Client: The target is a DUF1488 family protein from Hyphomicrobiales. Its site mixes aromatic and aliphatic side chains with histidines and charged groups, so a minibinder has to cover greasy surface without stranding polar atoms away from water.

The target sequence is MSLSVLACPPIATPVFLNFRSEVVAPVCFAIVYWEGPGDTLYAFEDRDAFDRQRLCAERHFVHVQQLSAGEAAAWIAAGGKAVLHEVSVGGVAAFGNLKLAPG

The starting binder is SLKDEVIKYLREKVKKGGNPGPEFVYEFLEEAKNNGEDEIDALESIAYAILEVLKEVKESPNYDEKISDQLKANVFVVFDLIGELEAQ

The predicted pose of the binder on its target:
């Protein structure tokens, strides 16, 4: 039978904000299991940094579950705790809340 | 051992209600380097010490999320340092 495929609007790409409400573009997302249930999503803007962190974590028996950007957005929209991994100018890792821009 | 020294420091800091910022990572690493220890070996020992104390904090009946979050952040500091050294 005749099918009418409605043109769907583009699925909105999630837009992430740091704790200061500035737009950020993380490229890797993971839940890290710190000897118990995973309760925090970690986002990374640098894939090489993420890969090194993941390998170190697994070497220390810390399980890392990778997520897509869409899965990360769903986690945040559901009220899940999420933080952005940064390396400051001085080389010290810093974490701030990661937010999802409204619709 | 370096691991035991870091565990002792962290236990005392947490016991006193303090929030153990990452400064101790750099202080213990520098001490180990001054004693001629390999940097990555020292960082591995520091990581194991933090993870051991993190387990104790998470299992404590007086669980403190701020302390737990700080210890997690400190592990990431150690892993960043290991990663930089291994990438050289």
């Amino acid at each position: 039978m005749s099918l009418s495929v409605l043109a769907c609007p583009p699925i909105a790409t999630p837009v992430f904000l740091n704790f200061r409400s500035e737009v950020v573009a993380p490229v890797c997302f993971a839940i890290v299991y710190w000897e118990g249930p995973g309760d925090t999503l970690y986002a990374f803007e640098d894939r090489d940094a993420f890969d090194r962190q993941r390998l170190c974590a697994e070497r220390h028996f810390v399980h890392v579950q990778q997520l897509s950007a869409g899965e990360a957005a769903a986690w945040i929209a559901a009220g899940g705790k999420a933080v952005l991994h940064e390396v400051s100018v001085g080389g010290v890792a810093a974490f701030g809340n990661l937010k999802l821009a409204p619709g | 051992s370096l691991k035991d020294e870091v565990i002792k420091y962290l236990r005392e800091k947490v016991k006193k209600g303090g929030n153990p910022g990452p400064e101790f990572v750099y202080e213990f690493l520098e001490e180990a380097k001054n004693n001629g220890e390999d940097e990555i070996d020292a960082l591995e020992s520091i990581a194991y010490a933090i993870l051991e104390v993190l387990k104790e904090v998470k299992e404590s009946p007086n669980y403190d999320e701020k302390i737990s979050d700080q210890l997690k952040a400190n592990v990431f500091v150690v892993f960043d340092l290991i990663g930089e050294l291994e990438a050289q």

Consultant: The binder meets that surface mainly with its third and fourth helices. Every structure here is computed, and every effect reflects a model's assessment of the interface rather than a measurement. Each variant is made from the running best and compared with it.

Client: How does I82A alter the way the binder recognises the target?

Consultant: Predicted recognition is about the same, so the start remains the running best. I82, on helix 4, rests against target C56, which alanine only grazes. Contacts with target A93 and F95 also drop away, at no evident cost.

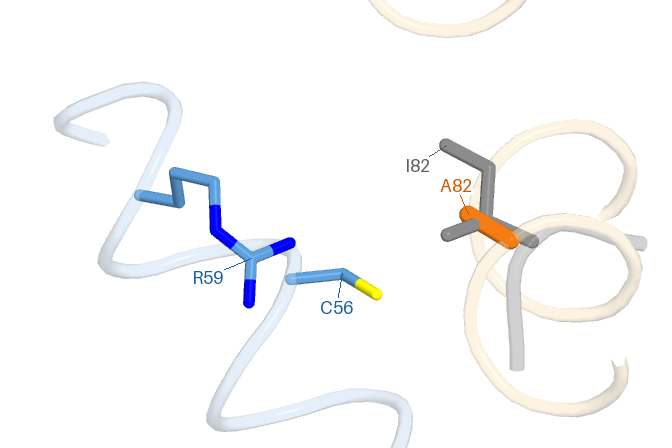
I82A beside target C56 and R59, with the old side chain gray, the new one orange and target residues blue. Throughout, dashed lines are the polar contacts of just the one model drawn; only those that persist from model to model count as bonds in the text.

Client: Is A73L with E86I favourable or unfavourable for binding?

Consultant: Neither; the pair looks neutral in the model and is not kept. On helix 4, leucine touches target F95 as alanine does, while isoleucine gives up E86's salt bridge to target R59. That bridge may be dispensable here, unless the leucine compensates.

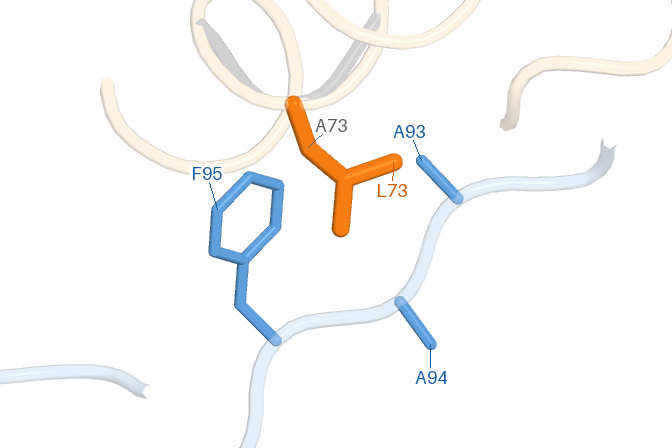
A73L beside target A93, A94 and F95.

Client: After F79S, how well does this binder bind?

Consultant: Less well, by prediction. F79, on helix 4, lies against target Q53, C56, A57 and H60. The serine variant cannot be placed reliably, but a small polar group would presumably leave that patch uncovered.

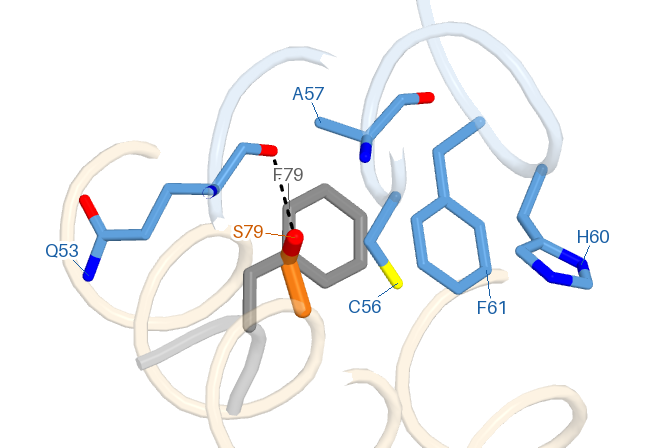
F79S among target Q53, C56, A57, H60 and F61.

Client: Would ordering K72P with F79W give me a better binder?

Consultant: Yes, a better one is predicted, and it becomes the running best. Tryptophan keeps phenylalanine's partners, reaches target W34 and V62, and hydrogen-bonds to target H60, as suits a larger ring bearing an NH. Proline, also on helix 4, keeps lysine's contact with target W34 but loses its salt bridge to target D39, which binder K58 takes over. The bridge from binder E65 to target K81 goes too. Neither mutation is tested alone, so the credit belongs to the pair.

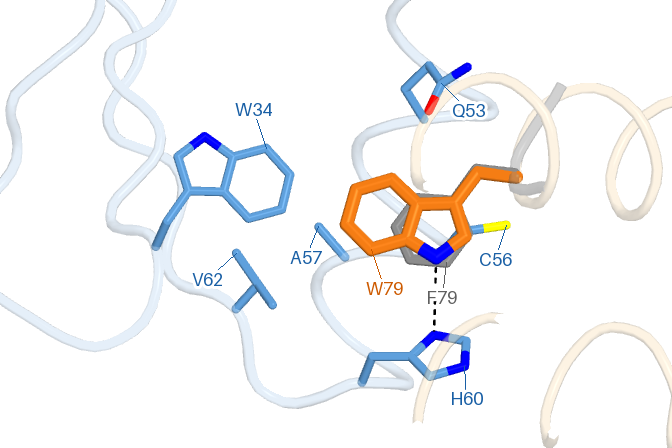
F79W among target W34, Q53, C56, A57, H60 and V62.

Client: Is F76Y good or bad news for binding?

Consultant: Bad news: predicted binding is far worse. F76, on helix 4, nestles among target W34, Y42, Q53 and F95, with a backbone hydrogen bond to Q53. The tyrosine variant has no trustworthy pose; its extra hydroxyl may not suit this largely aromatic pocket.

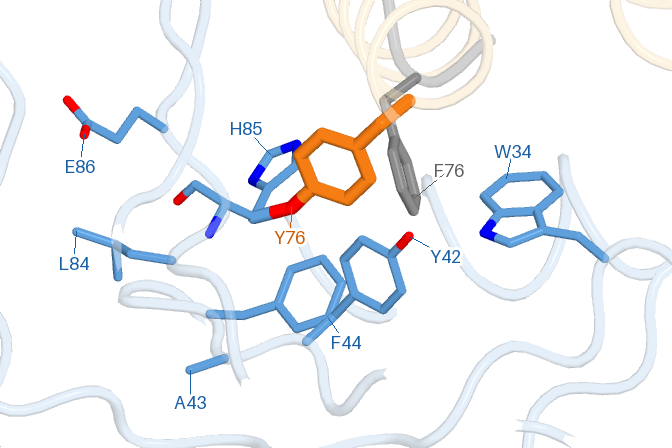
F76Y near target W34, Y42, F44 and H85.

Client: Does P72M leave binding intact?

Consultant: No, it impairs modelled binding. Proline sits against target W34, whereas methionine merely brushes target V32 and Y42. Binder V75, F76 and W79 also lose W34, and binder E59 nears the like-charged target E35. These changes seem to outweigh a restored bridge to target K81 and a new contact with target F44.

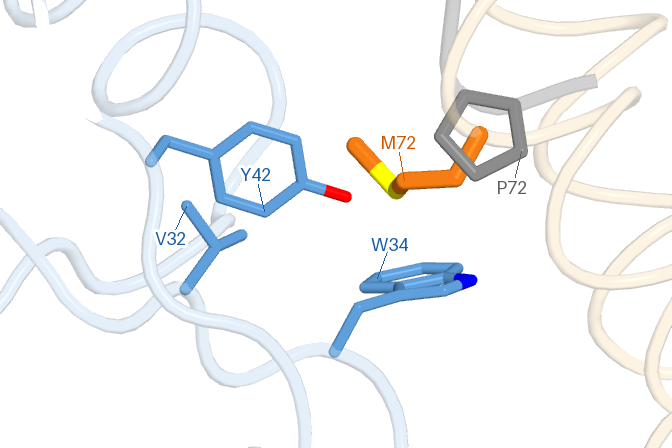
P72M beside target V32, W34 and Y42.

Client: How do L54F and E84D together alter recognition?

Consultant: Predicted recognition worsens. Position 54, on helix 3, touches target W34 with either side chain, and position 84 has no lasting target contact either way. The bridge from binder K58 to target D39 disappears, as do the contacts of binder V75 and V77 with target W34 and A93. The bulkier ring may unsettle its neighbours, though E84D could contribute.

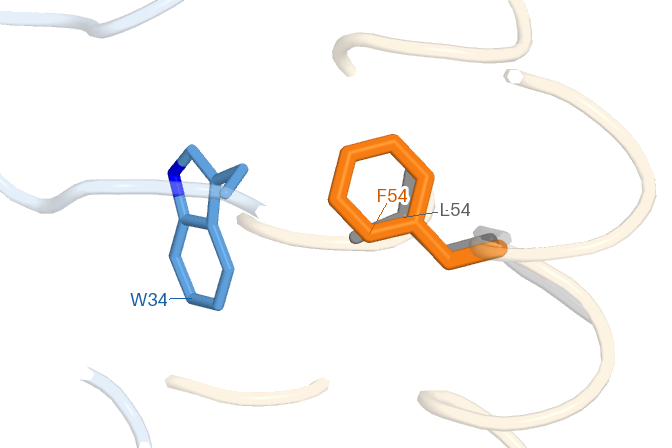
L54F beside target W34.

Client: Is D80M favourable or unfavourable?

Consultant: Strongly unfavourable in the prediction, with no dependable pose. D80, on helix 4, hydrogen-bonds to target Q53 and H85. Methionine is a poor hydrogen-bond acceptor, so it probably leaves both unsatisfied.

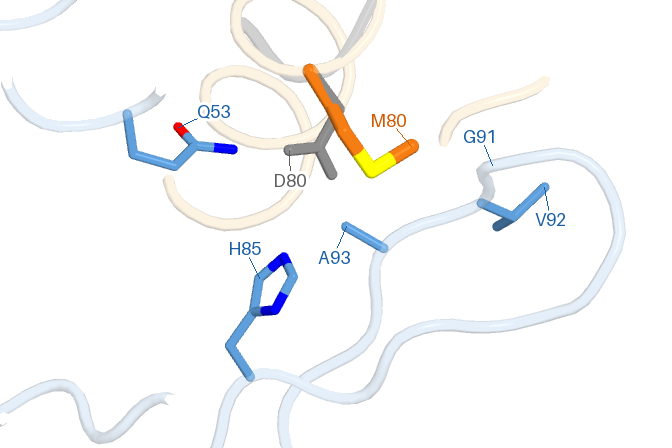
D80M laid onto the earlier design's pose, near target Q53, H85 and A93.

Client: After K55S with D80V, how well does it bind?

Consultant: Far less well, the model suggests, and its placement is uncertain. K55, on helix 3, normally lies against target E35, and valine cannot make D80's hydrogen bonds. This fits a need for a polar acceptor at 80, although K55S may share the blame.

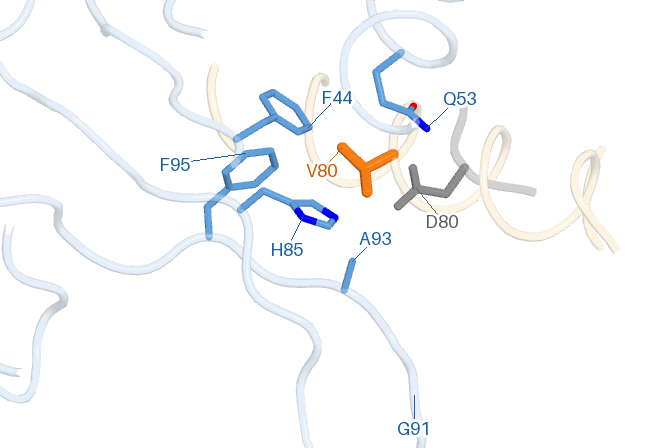
D80V near target F44, Q53, H85 and F95.

Client: Would ordering I82W give me a better binder?

Consultant: No, a worse one is expected. Tryptophan extends beyond target C56 to target R59 and H60, but binder W79 loses its hydrogen bond to H60 and binder E86 its bridge to R59. The added bulk apparently displaces more useful interactions.

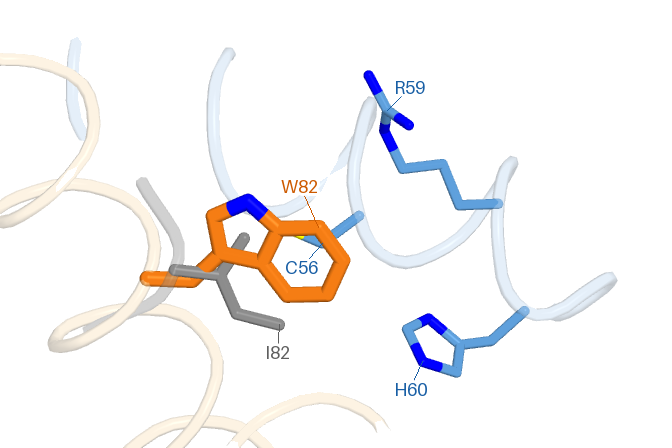
I82W beside target C56, R59 and H60.

Client: Is K55M with E86V good or bad news?

Consultant: Bad news: computed binding is far worse, and no reliable pose emerges. The pair removes the lysine beside target E35 and the glutamate that bridges to target R59. Since E86I is tolerated in an earlier variant, suspicion leans towards K55M, but neither mutation is isolated.

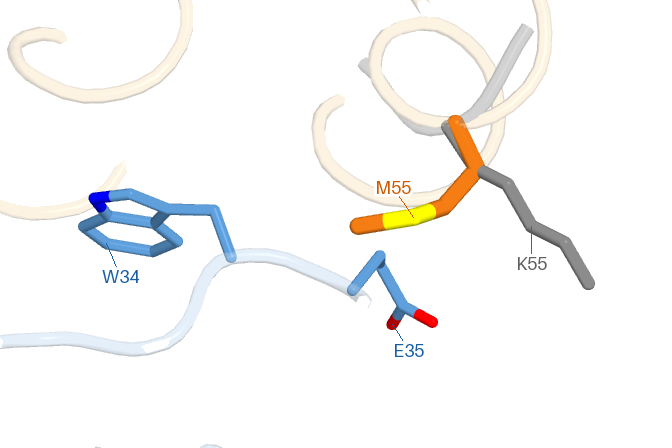
K55M laid onto the earlier design's pose, beside target W34 and E35.

Client: Does E44D leave binding intact?

Consultant: Yes, and it improves predicted binding, so it joins the running best. On helix 3, aspartate keeps glutamate's salt bridge to target R59 and adds a hydrogen bond to target H60, although binder W79 no longer packs against that histidine. The shorter side chain seems to hold its carboxylate where it can serve both partners.

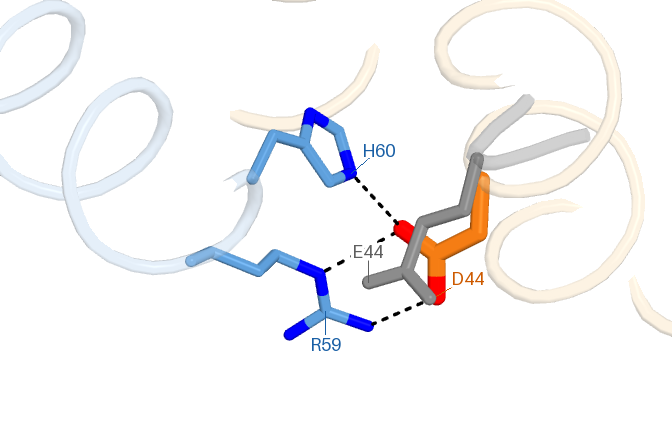
E44D beside target R59 and H60.

Client: How does E59R, on the binder, alter recognition?

Consultant: Modelled recognition improves, and this mutation is carried forward. The glutamate, on helix 3, has no settled partner, while arginine lies along target E35 and forms a salt bridge with it. Complementary charge is the likely reason.

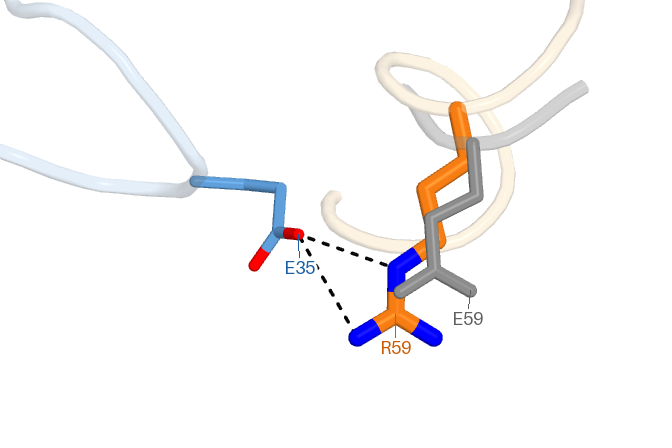
Binder E59R beside target E35.

Client: Is D44I with Y48L favourable or unfavourable?

Consultant: Very unfavourable by prediction, and the binder shifts on the target. Isoleucine touches target H60 but loses both the hydrogen bond to it and the bridge to target R59. Leucine, a turn along helix 3, loses tyrosine's contact with H60. Binder K58 also leaves target W34, while binder F76 gains target H85. Either mutation could be responsible.

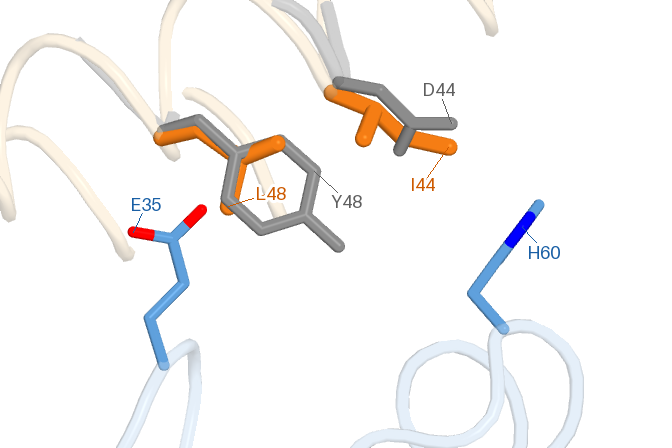
D44I and Y48L with target E35 and H60, the old binder laid onto the new pose.

Client: After A47R, how well does it bind?

Consultant: Far less well, according to the model. A47, on helix 3, tucks against target H60. The variant's pose is unresolved, but arginine may be too large there, or be repelled by target R59.

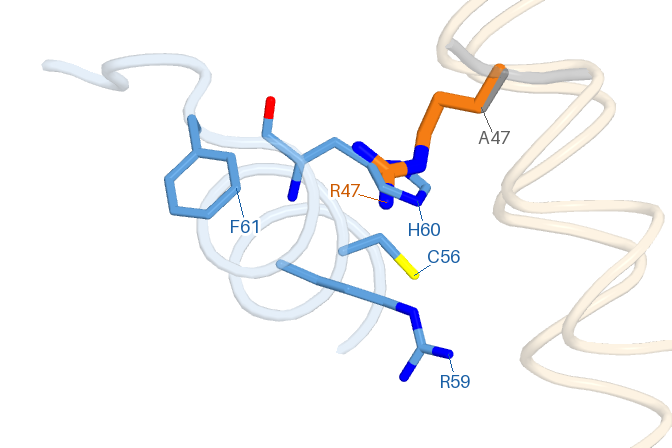
A47R laid onto the earlier design's pose, near target C56, R59, H60 and F61.

Client: Would ordering Y48F with K55R give me a better binder?

Consultant: No, an equivalent one is predicted, so the running best stands. Phenylalanine keeps target H60 and adds target F61, while arginine adds a salt bridge to the existing contact with target E35. The contacts do not explain the lack of gain.

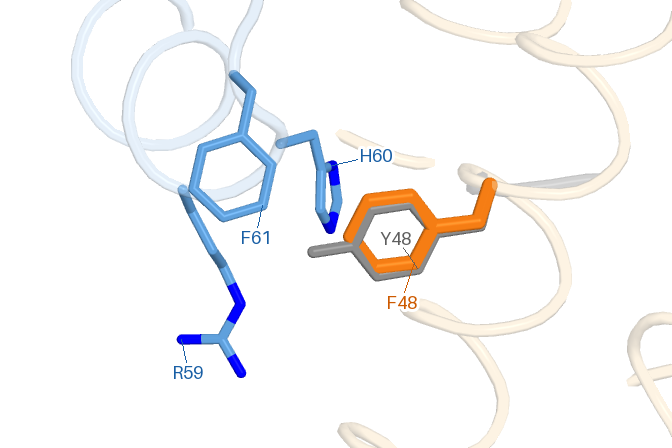
Y48F beside target R59, H60 and F61.

Client: Which design ranks best overall?

Consultant: The one carrying E44D, E59R, K72P and F79W. It is predicted to bind far better than the start, with a confidently modelled interface.

Its sequence is SLKDEVIKYLREKVKKGGNPGPEFVYEFLEEAKNNGEDEIDALDSIAYAILEVLKEVKRSPNYDEKISDQLPANVFVVWDLIGELEAQ

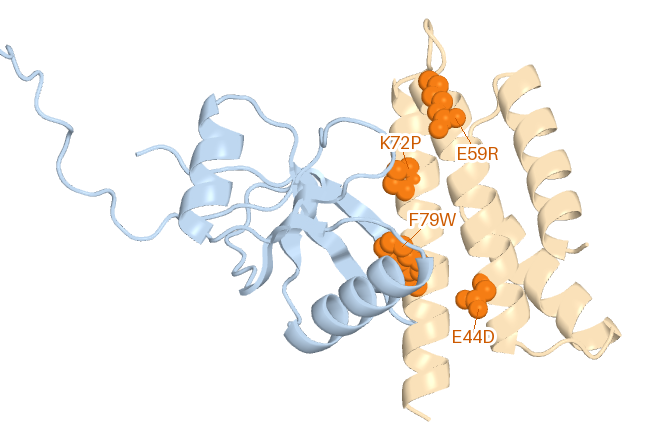
The whole final complex, with the target pale blue, the binder pale orange and side chains that differ from the start as orange spheres.

Client: What does this target want from a binder?

Consultant: The predictions favour an aromatic core on helix 4, with phenylalanine at 76 and tryptophan at 79, the latter introduced alongside proline at 72. These join binder L51, L54 and V75 around target W34. They also favour matched polar partners: aspartate at 80 for target Q53 and H85, aspartate at 44 for target R59 and H60, and arginine at 59 for target E35, probably with lysine or arginine at 55.

They disfavour a hydroxyl on the ring at 76, serine at 79, methionine in place of proline at 72, and nonpolar residues at 80. Extra bulk fares poorly at 47, 82 and possibly 54, so touching more of the target is no guarantee of better predicted binding.